# Substitutions in a minibinder against an epoxide hydrolase

The target is an epoxide hydrolase from the Terrabacteria group.

Target sequence: MTTTEEFMSALQNAESSKDPSGLVALHAGDVTLSNLTSKTWKGTEGAQEFWERYLGDFETIHSEFTHHHESGGQGVMEWNAKGKLKNGDDIEYRGVSIIEIKDGKVGAFRTYYDSAAFVNPAQD

Starting binder: MSEEDIREFRRMARELRRYAREHGVRLFYANTYIMLGEEAIRNGDKDLFDLALYMLRIRYEKYVAR

Modelled complex:
């Protein structure tokens, strides 16, 4: 399994178990993580907080990875996420996540998701 | 990253944007890879650029060259 495939599997395990510890273990000690907010999380403590916040936003969440590619120390993952918010609302949305790989660990994580899908659905 | 690859990336980006305008559609994945590829060019990040080029070509072949 590639590092990207290990990451995808660990993310799905974290989603089903609500325990991000296996996923966090894949992150380098100096990792950076970002999403569509202005905040950047750093280090092992940052990775723990990032994934705990992610899991905590949902009552349930499952990511299906529809395509991935790993080359040049970079992994890209296209995904569709489906679940339920804490208020009971169903959600489905999709995005692209990118990892930089350093010595078989995740050195950086970035994610881009289609926040406009509620107003203007994308054709792709 | 080569000048040839940059020109090819930008050609595919232009044609995908044209397709989106002509059909009145929004292409989320294509737009993301265009953004990433242009950032990679600005930063001289060959590995990210090659990734963006590869992924953008998939969308180009699906929507423009099919």
């Amino acid at each position: 399994m590639t590092t990207t495939e290990e990451f995808m599997s660990a993310l799905q395990n974290a989603e089903s178990s609500k325990d991000p510890s296996g996923l966090v273990a894949l992150h380098a000690g100096d990792v950076t993580l970002s999403n569509l907010t202005s905040k950047t999380w750093k280090g092992t403590e940052g990775a723990q907080e990032f994934w705990e916040r992610y899991l905590g936003d949902f009552e349930t969440i499952h990511s299906e990875f529809t395509h991935h590619h790993e080359s040049g120390g970079q992994g890209v993952m296209e995904w569709n996420a489906k679940g339920k918010l804490k208020n009971g609302d169903d959600i489905e949305y999709r995005g692209v996540s990118i990892i930089e790989i350093k010595d078989g660990k995740v050195g950086a994580f970035r994610t881009y998701y289609d926040s406009a899908a509620f107003v203007n659905p994308a054709q792709d | 990253m080569s000048e040839e690859d940059i020109r090819e990336f930008r050609r595919m980006a232009r044609e995908l944007r044209r397709y989106a305008r002509e059909h009145g559609v929004r292409l989320f994945y294509a737009n993301t890879y265009i953004m990433l590829g242009e950032e990679a060019i600005r930063n001289g990040d060959k590995d990210l650029f090659d990734l963006a080029l590869y992924m953008l070509r998939i969308r180009y072949e699906k929507y423009v060259a099919r």

All structures are computed, and each change in binding reflects how a prediction rates the variant's interface, not a measurement.

## Phe28→Leu/Leu48→Phe

Q: Binder Phe28 rests against target Gly95, Tyr113 and Asp114, while binder Leu48 grazes target Gln74 and Arg110. What happens when the two trade side chains?

A: Predicted affinity is far lower, so the starting design remains the parent, the best so far. Phe48 reaches target Gln74, Ile98 and Arg110, but Leu28 meets only Arg94 and Asp114. Losing the ring at 28 may be costly, although the substitutions cannot be judged separately.

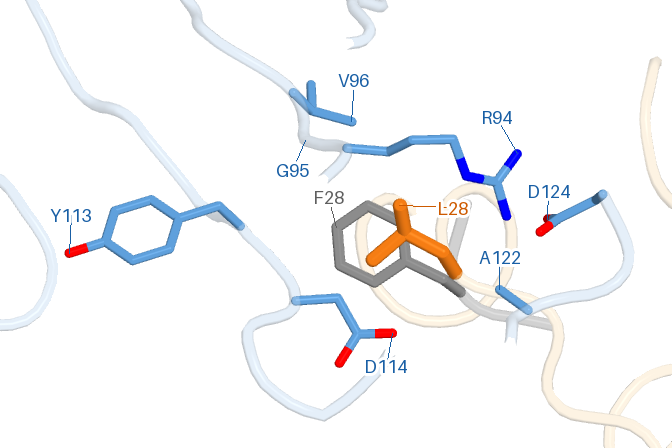
Phe28→Leu near target Gly95, Tyr113 and Asp114, with the old side chain gray, the new one orange and target residues blue. These views use one predicted model apiece and draw its polar contacts as dashes; the description keeps to bonds found in a majority of the models.

## Leu51→Ile

Q: Leu51, in the binder's third helix, touches target His69 and Val76. What does its isomer do?

A: The variant scores level with the parent, which stays. Ile51 keeps Val76 and exchanges His69 for Gln74, apparently an even trade.

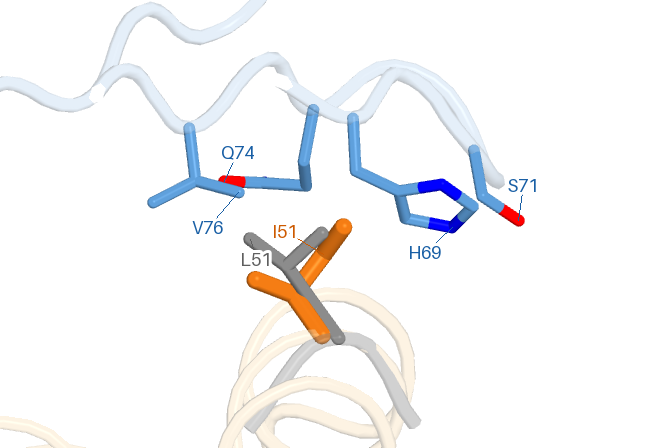
Leu51→Ile beside target His69, Gln74 and Val76.

## Tyr63→Phe

Q: Binder Tyr63 lies against target Asp124. Does its hydroxyl matter?

A: Removing it is predicted to be neutral, and Tyr63 is kept. Phe63 makes the same contact, suggesting that the ring suffices.

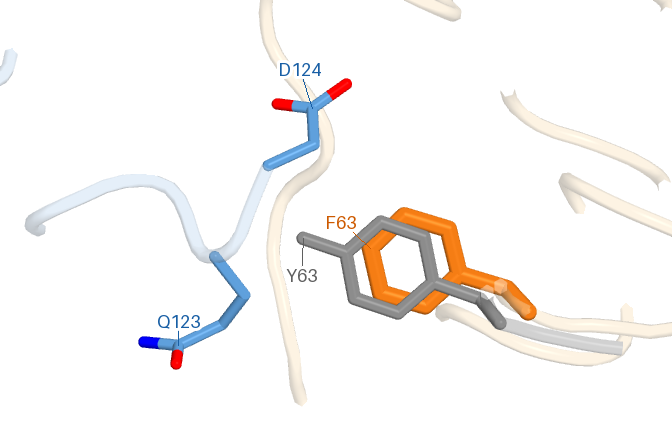
Tyr63→Phe beside target Gln123 and Asp124.

## Val25→Leu/Leu48→Val

Q: Binder Val25, in a loop, touches target Gln123, and Leu48 skims Gln74 and Arg110. What if the first grows and the second shrinks?

A: The calculation disfavors the pair, and neither is kept. Leu25 finds no lasting partner, and Val48 touches only target Gln74. Either change could be responsible.

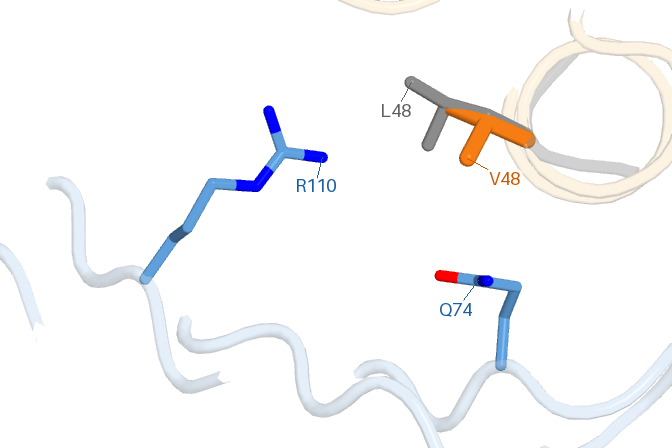
Leu48→Val beside target Gln74 and Arg110.

## Arg26→Phe

Q: Binder Arg26 forms a salt bridge with target Asp114, hydrogen-bonds to the backbone of Asn120 and Gln123, and touches Ala122. How does an aromatic ring fare here?

A: Predicted affinity is lower, so Arg26 stays. Phe26 only brushes target Arg94 and Asp114. The likely cost is the polar bonding, since this ring can neither pair with a carboxylate nor donate hydrogen bonds.

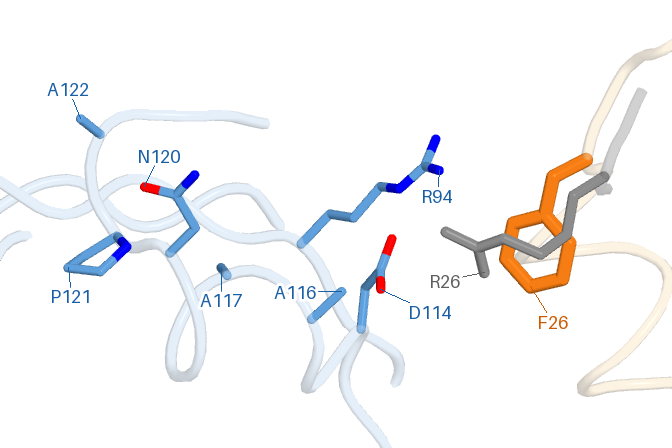
Arg26→Phe near target Arg94, Asp114, Asn120 and Ala122.

## Leu27→Tyr

Q: Binder Leu27 sits against the target's last residues, Gln123 and Asp124. What does a larger, more polar side chain do?

A: This variant is expected to be a weaker binder and is dropped. Tyr27 holds no consistent contact, and binder Arg26 sits less snugly against target Asn120. The ring may fit poorly beside the target's tail.

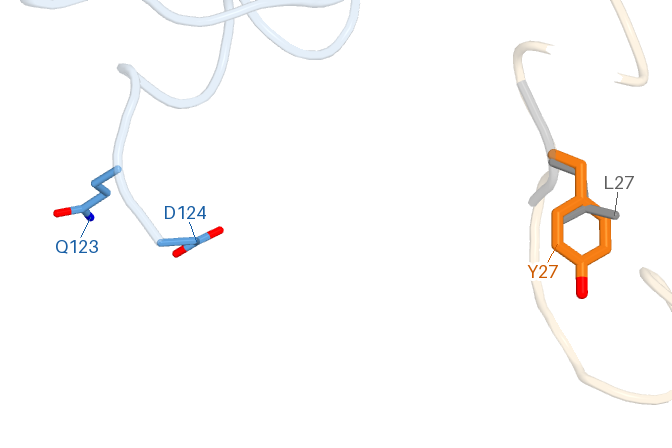
Leu27→Tyr near target Gln123 and Asp124.

## Leu51→Glu

Q: What happens when an acid replaces binder Leu51 over target His69 and Val76?

A: The variant scores far below the parent and is discarded. Yet Glu51 hydrogen-bonds to target His69 and the Ser71 backbone, and touches Gln74 and Val76. Those bonds probably cannot repay the cost of stripping water from a charge beside a hydrophobic valine.

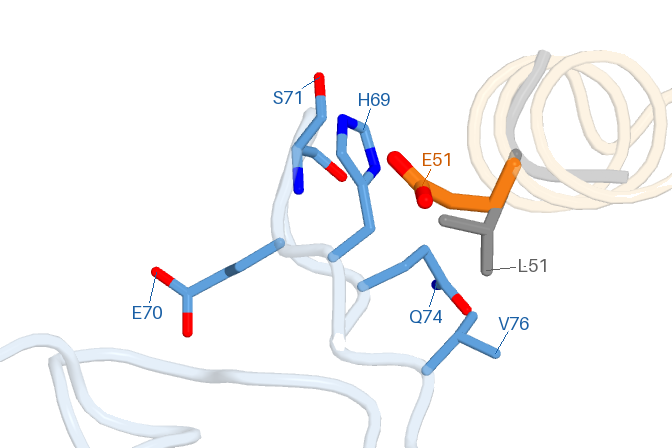
Leu51→Glu among target His69, Ser71, Gln74 and Val76.

## Leu48→Ile

Q: Binder Leu48 makes only glancing contact with target Gln74 and Arg110. What does isoleucine do there?

A: The substitution is predicted to be deleterious, so Leu48 remains. Ile48 leans on target Gln74, while binder Leu51 loses target His69. Branching close to the backbone, as in valine too, may sit awkwardly in this helix.

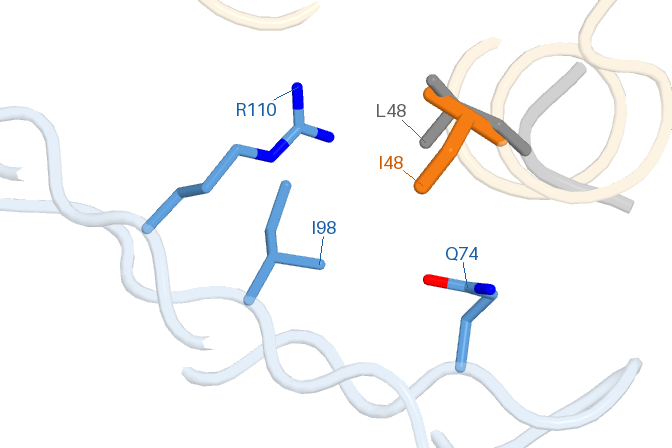
Leu48→Ile near target Gln74, Ile98 and Arg110.

## Tyr29→Phe

Q: Tyr29, in the binder's second helix, touches target Glu78, Arg94, Val96 and Asp124, and hydrogen-bonds to the Trp79 backbone. What follows if its hydroxyl goes?

A: Predicted affinity is higher, and this variant becomes the parent. Phe29 gives up the Trp79 bond but keeps the other contacts. Perhaps burying the hydroxyl cost more than its bond returned.

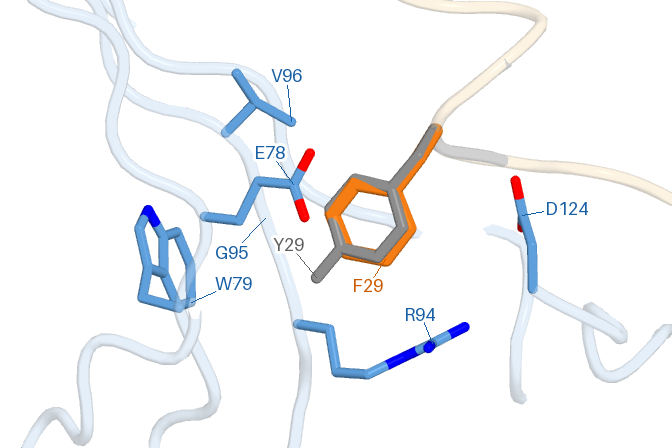
Tyr29→Phe among target Glu78, Trp79, Arg94 and Val96.

## Tyr33→Phe

Q: One turn along, binder Tyr33 covers target Val76 and Val96 and hydrogen-bonds to Glu78. How does the same substitution fare?

A: It scores below the parent, so Tyr33 stays. Phe33 touches the same residues without the hydrogen bond, and binder Thr32 loses target Tyr112. This hydroxyl probably earns its place by partnering a charged group.

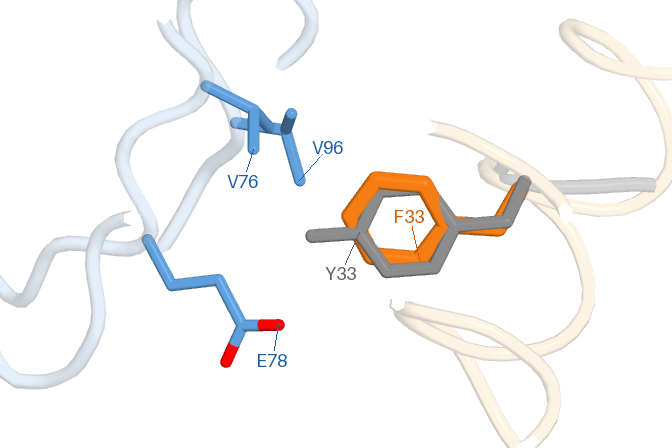
Tyr33→Phe beside target Val76, Glu78 and Val96.

## Val25→Ala

Q: Binder Val25 touches only target Gln123. What does trimming it do?

A: Predicted affinity is essentially unchanged, and the parent is retained. Ala25 leaves the target, and binder Arg26 loses its hydrogen bonds to Asn120 and Gln123. These tail contacts seem to count for little.

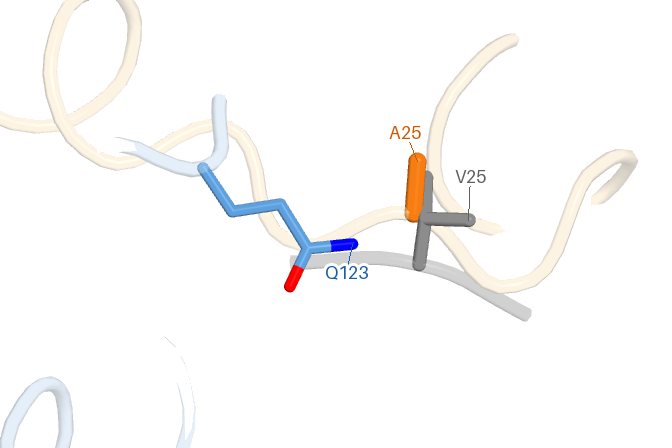
Val25→Ala near target Gln123.

## Arg26→Ile

Q: Binder Arg26 pairs with target Asp114 and reaches Ala116, Asn120, Ala122 and Gln123. What if it becomes aliphatic?

A: The calculation disfavors the change, leaving Arg26 in place. Ile26 merely grazes target Arg94, and binder residues 25, 27 and 28 lose contacts with the tail. As with phenylalanine, the missing salt bridge is a plausible cause.

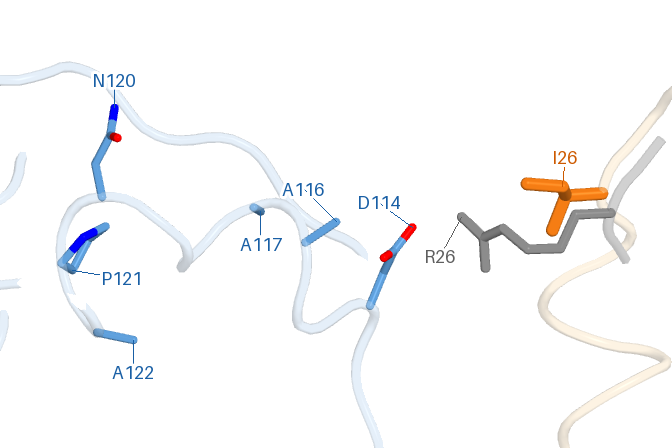
Arg26→Ile near target Asp114, Ala116, Asn120 and Ala122.

## Asp45→Asn/Arg59→Gln

Q: Binder Asp45 lies in a loop with no regular target contact, and binder Arg59 forms a salt bridge with target Glu78. What does neutralizing both do?

A: The pair is predicted to be beneficial and is carried into the new parent. Asn45 remains off the target, Gln59 only brushes Glu78, and binder Phe28 gains target Arg94. The salt bridge appears dispensable, but the contacts do not explain the gain, and neither substitution can be credited alone.

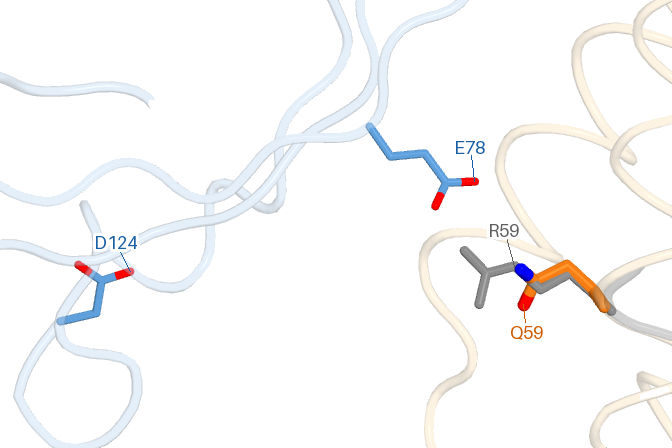
Arg59→Gln near target Glu78 and Asp124.

## Thr32→Met

Q: Binder Thr32 sits against target Val96 and Tyr112. How does a longer, nonpolar side chain fare?

A: A weaker binder is expected, so Thr32 is kept. Met32 has the same partners. The contacts give no clear reason, though the space may suit a compact residue.

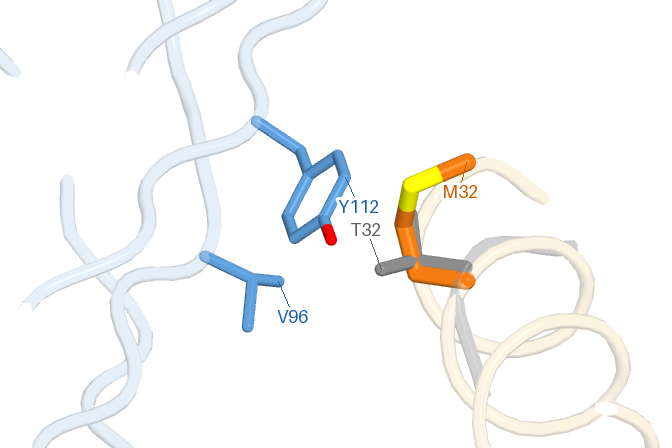
Thr32→Met beside target Val96 and Tyr112.

## Phe28→Gly

Q: Binder Phe28 now spans target Arg94, Gly95, Tyr113 and Asp114. What happens without a side chain?

A: Predicted affinity is much lower, and the parent stands. Gly28 makes no lasting contact, although binder Phe29 reaches target Gly95. The ring probably fills the space that Gly95 leaves open, and glycine may also loosen the binder's helix.

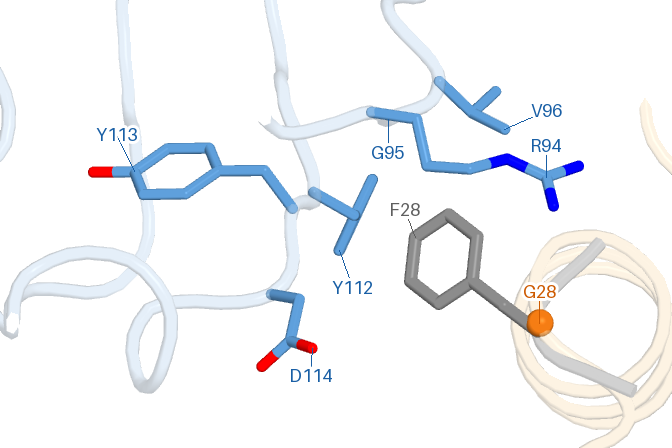
Phe28→Gly near target Arg94, Gly95, Tyr113 and Asp114.

## Phe28→Arg

Q: Binder Phe28 has acidic Asp114 and basic Arg94 among its target neighbors. What does a long, positive side chain do?

A: The calculation strongly disfavors it, so Phe28 remains. Arg28 touches only target Tyr113 and forms no salt bridge. With the leucine and glycine variants, this suggests that the site needs a flat, nonpolar ring.

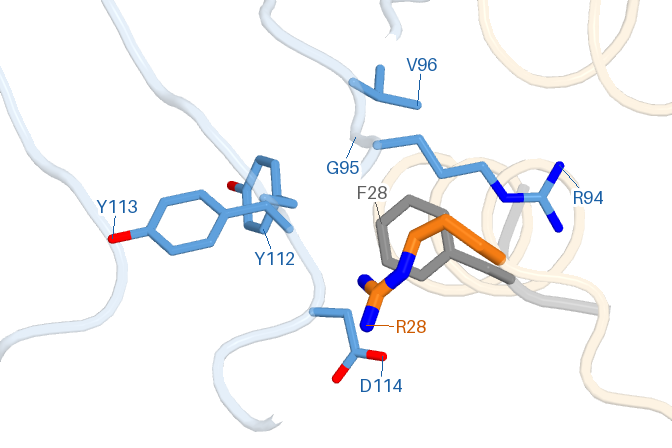
Phe28→Arg near target Arg94, Gly95, Tyr113 and Asp114.

## Gln59→Glu

Q: Binder Gln59 lightly touches target Glu78. What if it too becomes an acid?

A: The change is predicted to be neutral, and Gln59 stays. Glu59 puts a like charge near Glu78 with no evident penalty, perhaps because water screens this position.

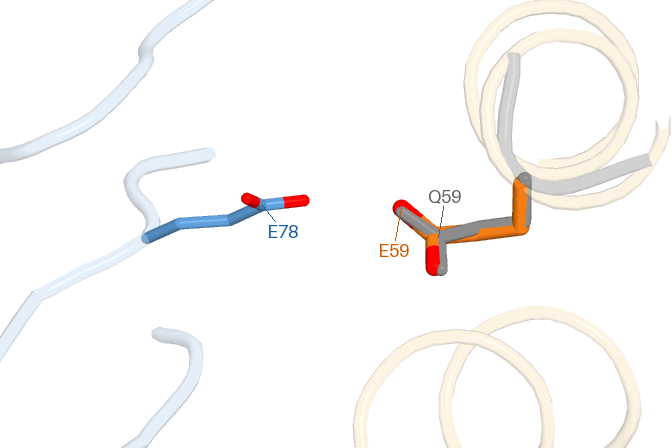
Gln59→Glu beside target Glu78.

## Leu51→Ala

Q: In the current parent, binder Leu51 touches only target Val76. What does cutting it back to a methyl group do?

A: The variant scores above the parent and replaces it. Ala51 still meets Val76, binder Asp47 gains target Ser71 and a hydrogen bond to the Gly73 backbone, and binder Phe29 reaches target Gly95. A small, uncharged side chain may let the helix settle closer.

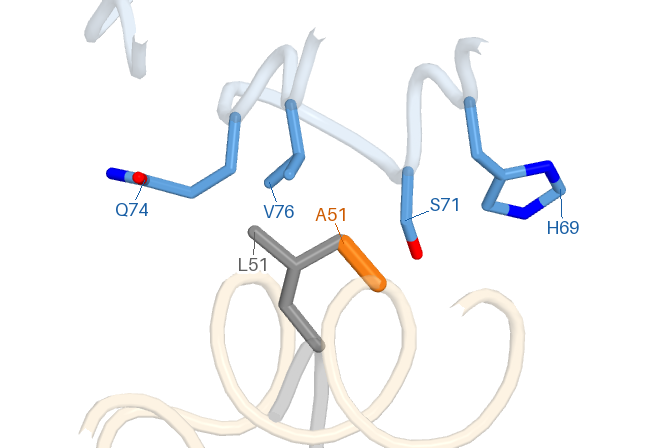
Leu51→Ala near target His69, Ser71, Gln74 and Val76.

## The final design

The best design overall carries Tyr29→Phe/Asp45→Asn/Leu51→Ala/Arg59→Gln. Its predicted affinity is far higher than the starting binder's, and its interface is modelled with confidence.

Final binder: MSEEDIREFRRMARELRRYAREHGVRLFFANTYIMLGEEAIRNGNKDLFDAALYMLRIQYEKYVAR

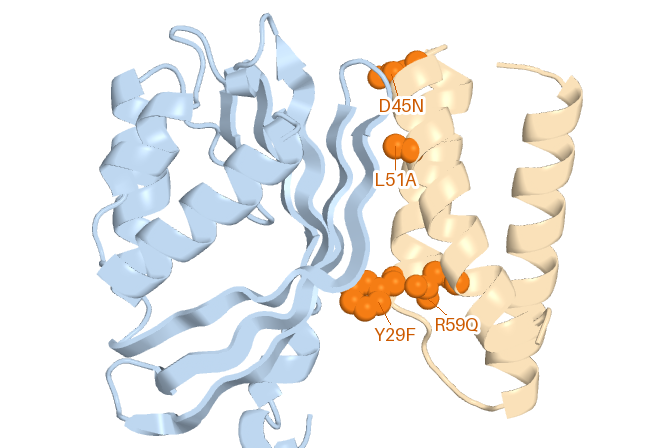
The final complex, with the target pale blue, the binder pale orange and side chains that differ from the start as orange spheres.

## What this target wants from a binder

The predictions favor aromatic rings from the binder's second helix laid across the target's strands. Phe28 covers target Gly95 and Tyr113, Phe29 lies against Glu78, Arg94 and Val96, and Tyr33 covers Val76 and Val96 while hydrogen-bonding to Glu78. A hydroxyl is preferred at 33 but not at 29.

Around these rings, they favor binder Arg26 paired with target Asp114, a compact threonine at 32, leucine at 27 and 48, and alanine at 51 facing target Val76. Binder positions 25, 59 and 63 tolerate some change, and 59 needs no salt bridge.

The calculation disfavors losing the ring at 28 or placing an acid at 51 most strongly. It also argues against hydrophobic replacements at 26, tyrosine at 27, methionine at 32 and isoleucine at 48.